Biochemist: The target is a RelE/ParE family toxin from a type II toxin-antitoxin system of Pseudomonadota: MGTKPEVTRRLLVSESAEEDLRSISRYIATESDRATADAIRTGIISHCRRLADLPGTLGTERAELSPGLRSTPHKNYVMYFRYSGDRVEIVNVLDAHRDVAAHFSPQDDNG

The starting design is a 64-residue minibinder: NMSKEDKKKYEDIQEDYYTKYLELQEKLDKELKKKNPDTKKIEKLREEMDKAEEKYFAEMEKLQ

This is the structural model for those sequences.
Amino acid sequence: MGTKPEVTRRLLVSESAEEDLRSISRYIATESDRATADAIRTGIISHCRRLADLPGTLGTERAELSPGLRSTPHKNYVMYFRYSGDRVEIVNVLDAHRDVAAHFSPQDDNG
Amino acid sequence: NMSKEDKKKYEDIQEDYYTKYLELQEKLDKELKKKNPDTKKIEKLREEMDKAEEKYFAEMEKLQ
Repeated sequence: MGTKPEVTRRLLVSESAEEDLRSISRYIATESDRATADAIRTGIISHCRRLADLPGTLGTERAELSPGLRSTPHKNYVMYFRYSGDRVEIVNVLDAHRDVAAHFSPQDDNG
Repeated sequence: NMSKEDKKKYEDIQEDYYTKYLELQEKLDKELKKKNPDTKKIEKLREEMDKAEEKYFAEMEKLQ
């Protein structure tokens, strides 16, 4: 593990996204095994950290779902996130085939 | 401000990545839902997804 850069964006995981990750981990551990669940969780977090460490803005704009929302996929999941100041905040992690429009109703108070 | 060519490259990278991932995601989902999933097939699909992800980040870094 080498020396960290002096300036990186902070990666924040919202309470909702933590709940998503716990549900995903529990599901995978039950349907497969704990090692696979840990690897998927680690992969999701690693993907988001790499994205936060790059300059500019990455991912796909998803303003049609909620103002400022962006998405990026990893394995069978899609991470929904926002850039906010010097932070990247993960809002939700959902299965790729989920009906995301219903999940992100237009009454988002952060919009 | 991005040129039309740069915007097209960005969109092409995103579309190619998303399309590839959708195909792999469907195959992975189907295999994972089997009563007796084929572990070698799952591992190969995950490797292909990792390669696609690495290509995506590499190409996005070049545009930054």

Where do they meet?

Structural biologist: The binder's two helices cover the target's helical H47, R50 and L51, its loop from L54 to T60, and the strand and loop from P73 to N76. All structures here are computed, and each mutation's effect is inferred from a predicted interface rather than measured. Every mutant is built on the incumbent, the best binder so far.

Biochemist: Take L28H with E54I. In helix 1, L28 grazes target N76; in helix 2, E54 forms a salt bridge with target R50. Does this mutant retain less affinity?

Structural biologist: Yes, far less is predicted, and no reliable pose emerges. Isoleucine cannot pair with arginine's charge, which may contribute.

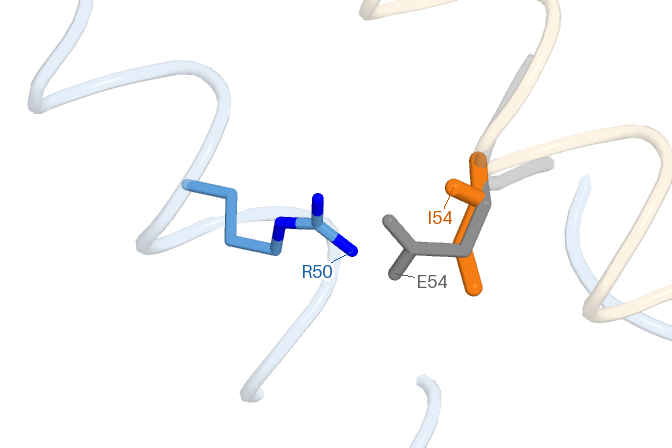
E54I near target R50, overlaid on the incumbent's pose, with the old side chain gray, the new orange and target residues blue. In every panel, a dashed line is a polar contact in that particular model; a bond that most other predictions lack is treated as absent in the text.

Biochemist: Next come Y10D, Y21F and E53Q. Y10 hydrogen-bonds to target G59's backbone, Y21 lies along target P73 to K75 and bonds to K75's backbone, and E53 bonds to target H47 and H74. Should I expect a boost?

Structural biologist: No, expect a steep decline, with the placement uncertain. Both tyrosine hydroxyls and the glutamate's charge vanish together, so none can be singled out.

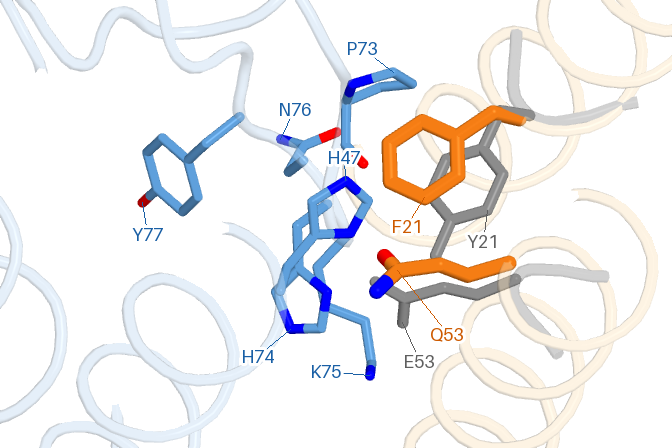
Y21F and E53Q on the incumbent's pose, near target H47 and P73 to Y77.

Biochemist: Consider Y17P, E54D and M60F. Y17 rests on target P73 and bonds to its backbone, E54 pairs with target R50, and M60 brushes target L58. Upgrade or downgrade?

Structural biologist: A large predicted downgrade, without a trustworthy pose. Proline probably disrupts helix 1, and aspartate shortens the acid's reach.

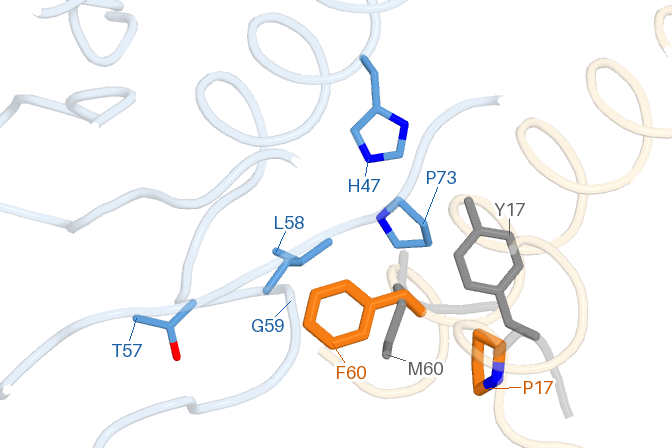
M60F and Y17P on the incumbent's pose, near target H47, L58 and P73.

Biochemist: D29 sits near the like-charged target D95, D50 pairs with target K75, and the terminal Q64 contacts target P55. True or false: D29H, D50W and Q64N weaken binding.

Structural biologist: True, predicted binding is much weaker and the docking unresolved. Losing the salt bridge to a bulky tryptophan may outweigh any relief from repulsion.

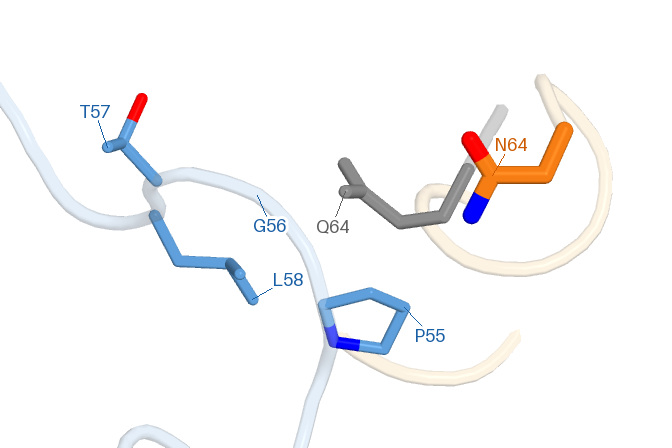
Q64N on the incumbent's pose, beside target P55 to L58.

Biochemist: Now Y10F, E53L and E61D. Y10 bonds to target G59, E53 to the target's histidines, and E61 skims target L54. Is it correct that this mutant outperforms the incumbent?

Structural biologist: Incorrect; it is predicted to underperform, in a different pose. F10 meets target P55, L53 leans on target H47, and D61 pairs with target R50. These apparently fail to replace the lost hydrogen bonds.

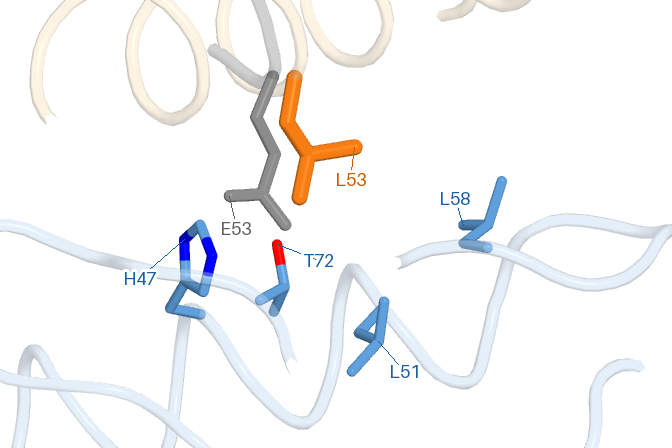
E53L near target H47, L51 and L58, with the old binder laid onto the new pose.

Biochemist: What about Y17V, F57Y and Q64G? Y17 contacts target P73, F57 nestles among target H47, R50, L51 and L54, and Q64 touches target P55. Is affinity lower?

Structural biologist: Yes, much lower in the prediction, which settles on no pose. A hydroxyl may suit F57's partly greasy niche poorly, and valine and glycine are poor helix formers.

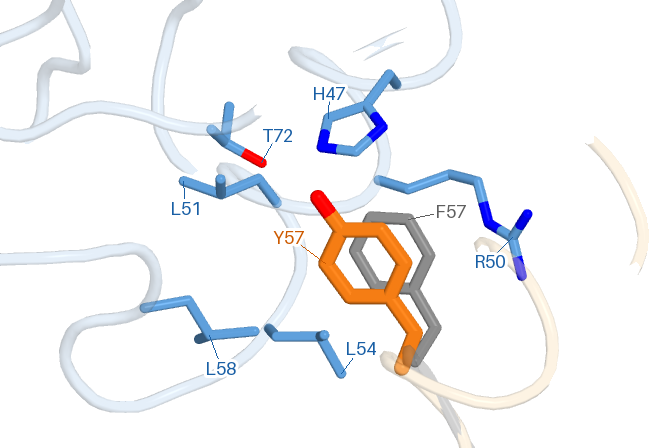
F57Y on the incumbent's pose, among target H47, R50, L51 and L54.

Biochemist: R46, in helix 2, lies against target K75, and E54 pairs with target R50. Should R46I with E54D boost binding?

Structural biologist: No, expect a sharp drop, with no dependable pose. Aspartate keeps the charge, so reach may matter, though isoleucine could also be responsible.

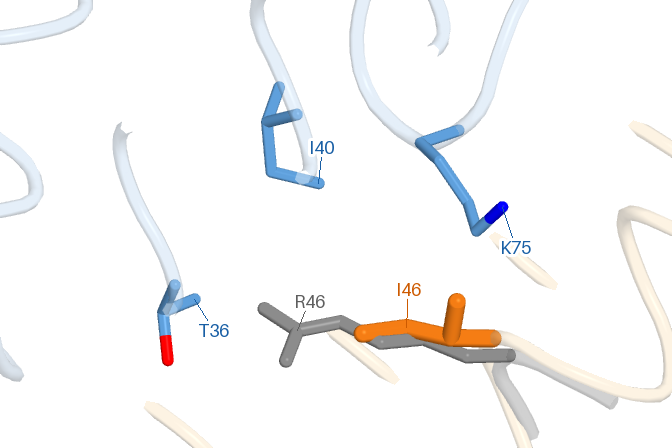
R46I on the incumbent's pose, near target T36, I40 and K75.

Biochemist: Try Q14N, Y21D and R46F. Q14 bonds to target T60 and G59's backbone, Y21 spans target P73 to K75, and R46 meets target K75. Upgrade or downgrade?

Structural biologist: A large predicted upgrade, and all three carry forward. N14 bonds to the backbone of target T57 and G59 while lying against L58. D21 touches only target P73, F46 covers target K75 and N76, and binder Y18 gains target T60. The shorter amide may fit the loop better, and phenylalanine removes a positive charge beside a lysine, but the credit cannot be divided.

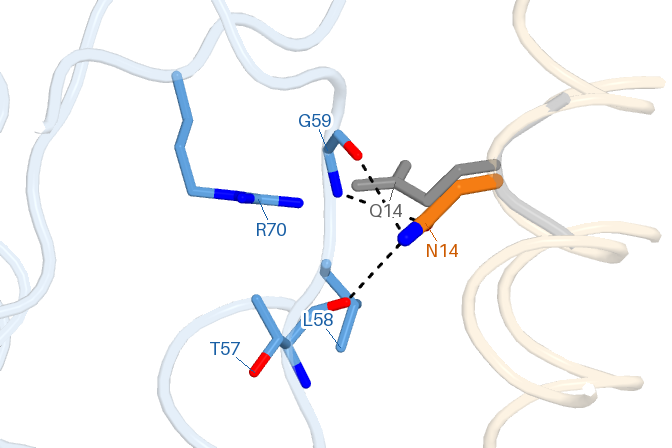
Q14N near target T57 to G59 and R70, with the old binder laid onto the new pose.

Biochemist: In this incumbent, N14 grips that target loop, D29 touches target H97, and F57 fills its niche by target H47. True or false: N14Y, D29S and F57T weaken binding.

Structural biologist: True, severely so in the prediction, and no pose is credible. Tyrosine probably cannot reproduce the amide's bonds, while threonine would underfill the niche.

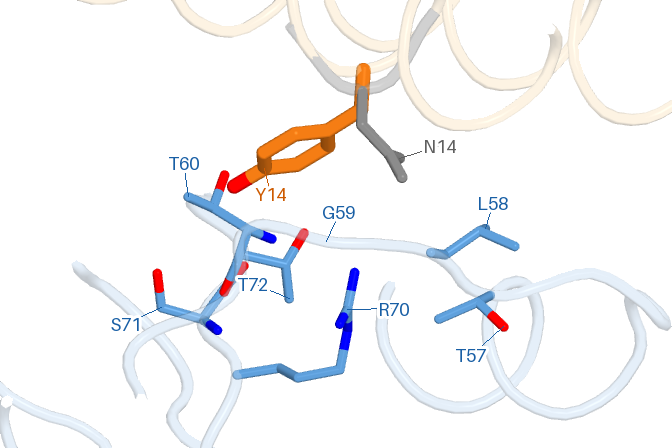
N14Y on the incumbent's pose, near target T57 to T60 and R70 to T72.

Biochemist: Q25 bonds to target K75's backbone, and Q64 now just grazes target P55. Does Q25Y with Q64V outperform the incumbent?

Structural biologist: No, it is predicted to underperform badly. Y25 trades that bond for contact with target N76 and H97, while V64 still grazes target P55. Binder F57 and E61 gain contacts, but Y18 loses target T60 and F46 loses target N76. The bulky ring may unsettle the fit.

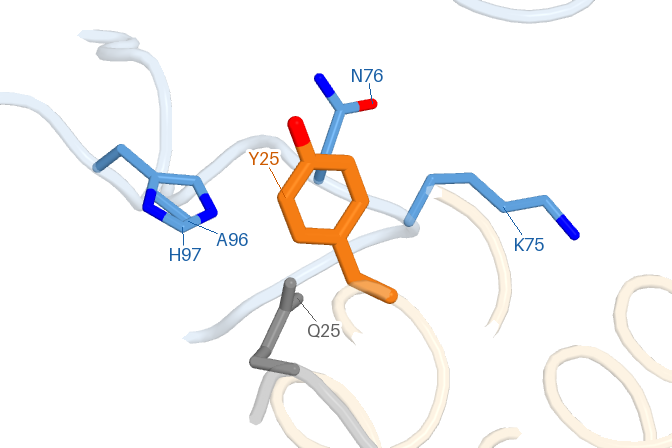
Q25Y beside target K75, N76, A96 and H97.

Biochemist: Then Y18R, D29S and Y56F. Y18 touches target T60, D29 touches target H97, and Y56 lies on target L58 while bonding to G59's backbone. Does the mutant retain less affinity?

Structural biologist: Yes, far less is predicted, although binder Y10 gains target L58. R18 keeps target T60, S29 hardly reaches target H97, and F56 keeps its packing without the hydrogen bond. The missing hydroxyl is one plausible cause.

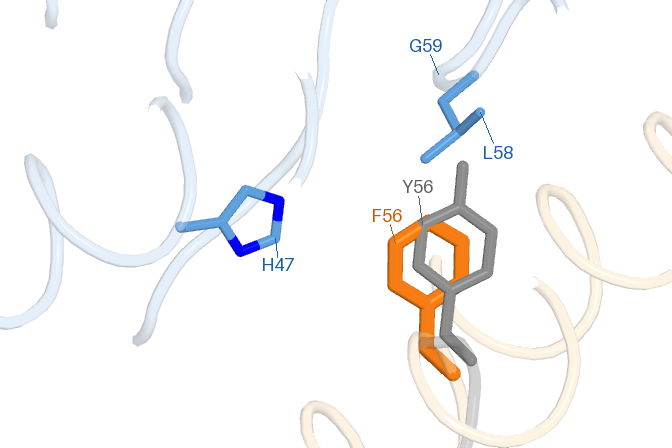
Y56F beside target H47, L58 and G59.

Biochemist: L28 skims target N76, and E54 still pairs with target R50. Should I expect a boost from L28Y and E54R?

Structural biologist: No, expect a heavy loss, with no convincing pose. Facing arginine with arginine probably turns attraction into repulsion.

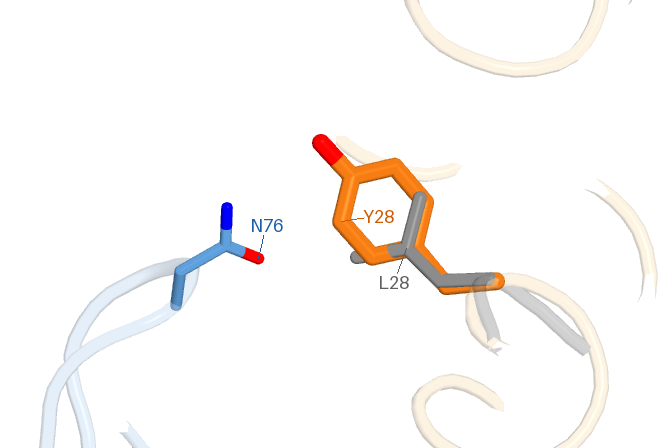
L28Y on the incumbent's pose, near target N76.

Biochemist: Y18 rests on target T60, and F57 against target H47, R50, L51 and L54. Are Y18F and F57H an upgrade or a downgrade?

Structural biologist: A major predicted downgrade, with the placement in doubt. Histidine is smaller and more polar than phenylalanine, so it may suit those leucines poorly.

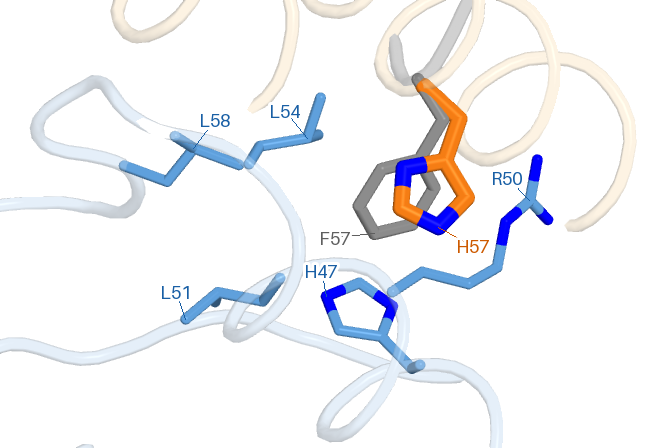
F57H on the incumbent's pose, among target H47, R50, L51, L54 and L58.

Biochemist: Y17 now touches target H47 and P73, bonding to the latter's backbone, while L22 has no consistent partner. True or false: Y17Q with L22F weakens binding.

Structural biologist: False, predicted binding strengthens, and both join the incumbent. Q17 keeps only its packing on target P73, F22 stays without a steady contact, and binder Y10 gains target L58. Glutamine may let the helix settle better, but the contacts do not really explain the gain.

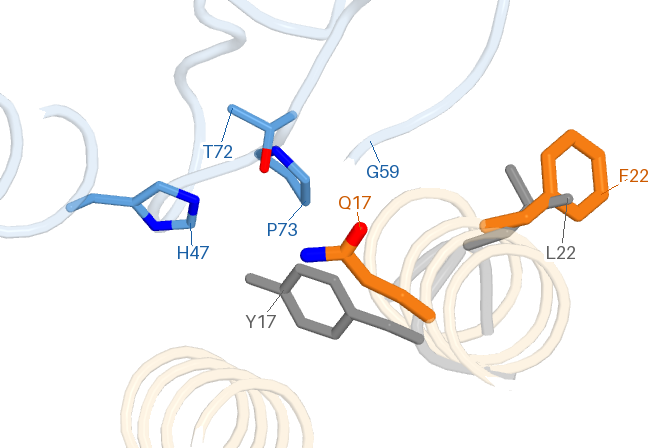
Y17Q and L22F, with target H47, G59, T72 and P73.

Biochemist: D21 touches target P73, and F57 contacts target H47, R50 and L54. Is it correct that D21V with F57I outperforms the incumbent?

Structural biologist: Incorrect; it falls far behind in the prediction and lacks a reliable pose. Greasiness alone may not replace a flat ring, though valine could share the blame.

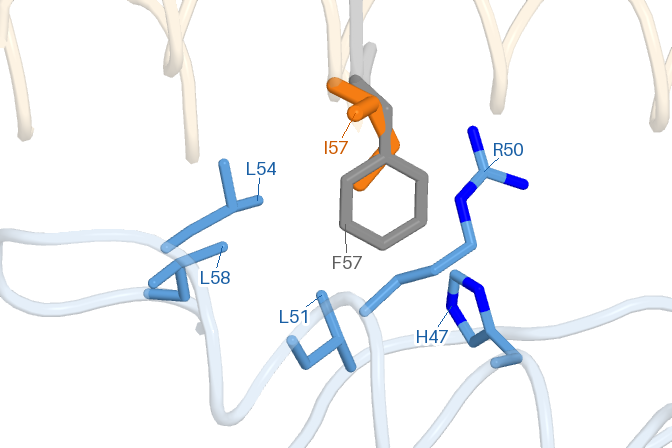
F57I among target H47, R50, L51, L54 and L58.

Biochemist: Y56E and F57V change neighbors, one holding target L58 and G59, the other target H47, R50 and L54. Is less affinity retained?

Structural biologist: Yes, much less is expected, and the docking is uncertain. Removing both rings probably strips away much of helix 2's packing surface.

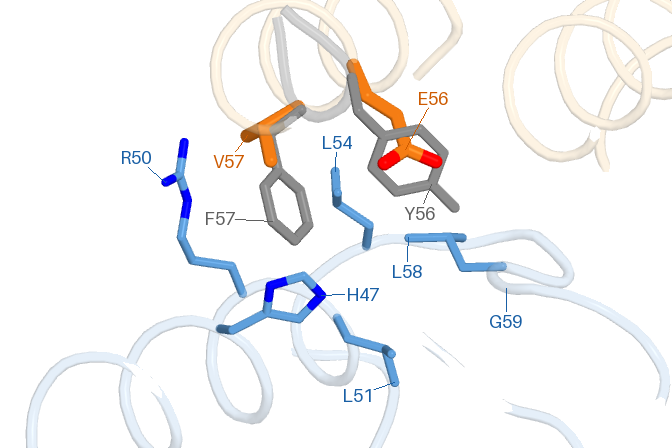
F57V and Y56E on the incumbent's pose, near target H47, R50, L54, L58 and G59.

Biochemist: L28 brushes target N76 and H97, and E53 bonds to target H47 and H74. Should L28S with E53F boost binding?

Structural biologist: No, expect a steep decline, without a clear pose. Phenylalanine cannot supply those hydrogen bonds, which fits the other replacements of E53.

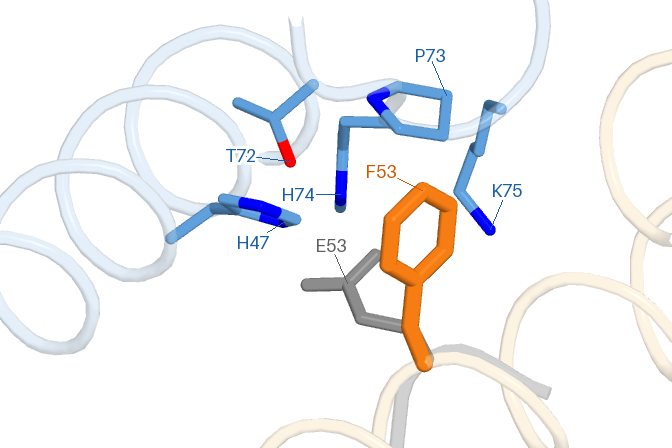
E53F on the incumbent's pose, near target H47 and T72 to K75.

Biochemist: Q25 bonds to target K75's backbone and touches A96, while P37, in the binder's loop, has no regular partner. Are Q25G and P37K an upgrade or a downgrade?

Structural biologist: Neither; a predicted sideways move, so the incumbent stays. The pose shifts. G25 grazes target N76, and K37 bonds to target E31's backbone and touches S32. Binder Y18 gains target S71, P73 and V78, while Y10 loses target P55, G56 and L58. The changes may cancel, so Q25's bond seems replaceable.

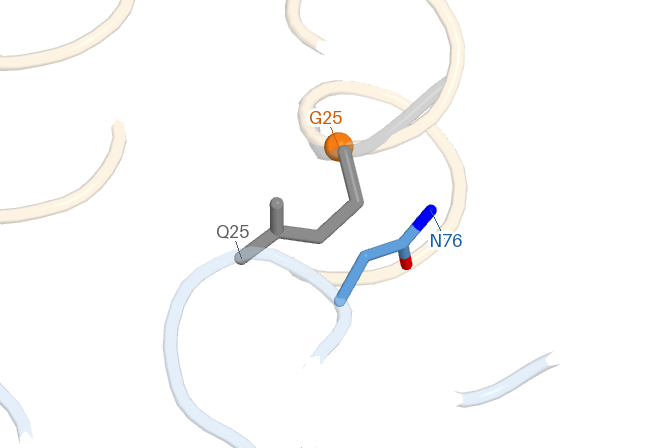
Q25G near target N76, with the old binder laid onto the new pose.

Biochemist: L28 lightly touches target N76 and H97, and E54 pairs with target R50. True or false: L28I with E54Q weakens binding.

Structural biologist: True, it is predicted to be far weaker, with no dependable pose. Glutamine keeps glutamate's size without its charge, pointing to the salt bridge, although L28I is not excluded.

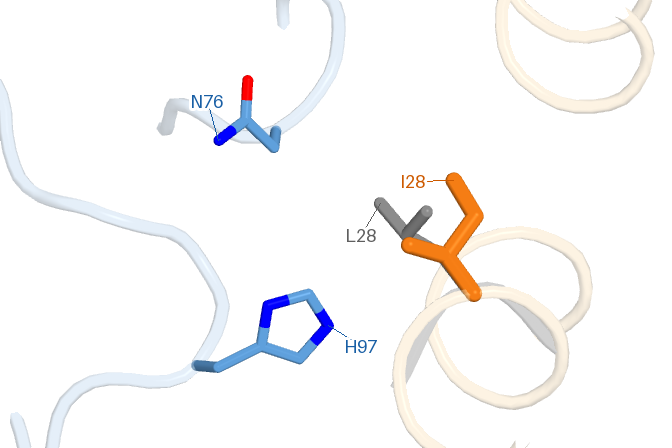
L28I on the incumbent's pose, near target N76 and H97.

Biochemist: Which design ends up best?

Structural biologist: The one carrying Q14N, Y17Q, Y21D, L22F and R46F, with a confidently modelled interface and predicted binding far above the start: NMSKEDKKKYEDINEDQYTKDFELQEKLDKELKKKNPDTKKIEKLFEEMDKAEEKYFAEMEKLQ

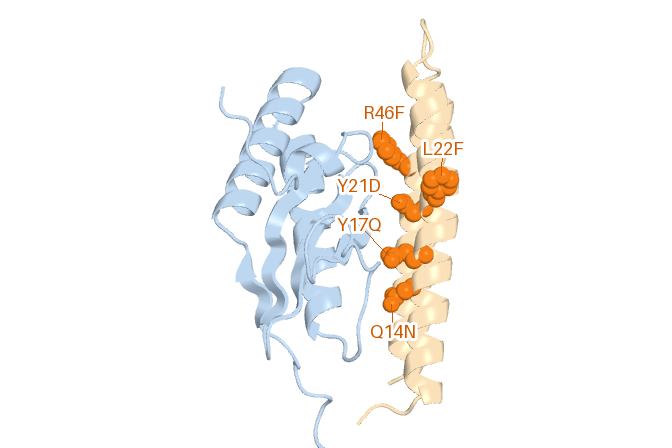
The final complex, target pale blue and binder pale orange, with side chains that differ from the start as orange spheres.

Biochemist: So what does this target want?

Structural biologist: The predictions favor binder N14 and Y56 hydrogen-bonding to the backbone of the target's T57 to G59 loop, with Y10 and M60 packing on its L58. They favor phenylalanine at binder 57, against target H47, R50 and L54, and three acids on helix 2: D50 for target K75, E53 for target H47 and H74, and E54 for target R50. The best design also puts compact, polar Q17 and D21 over target P73, and aromatic F46 against target K75.

They disfavor neutralizing, shortening or reversing those acids, replacing F57, adding bulk at binder 14 or 25, and putting proline inside a helix. Every mutant combines mutations, so each preference remains an inference. Binder L28, in particular, changes only alongside E53 or E54, leaving its own role unknown.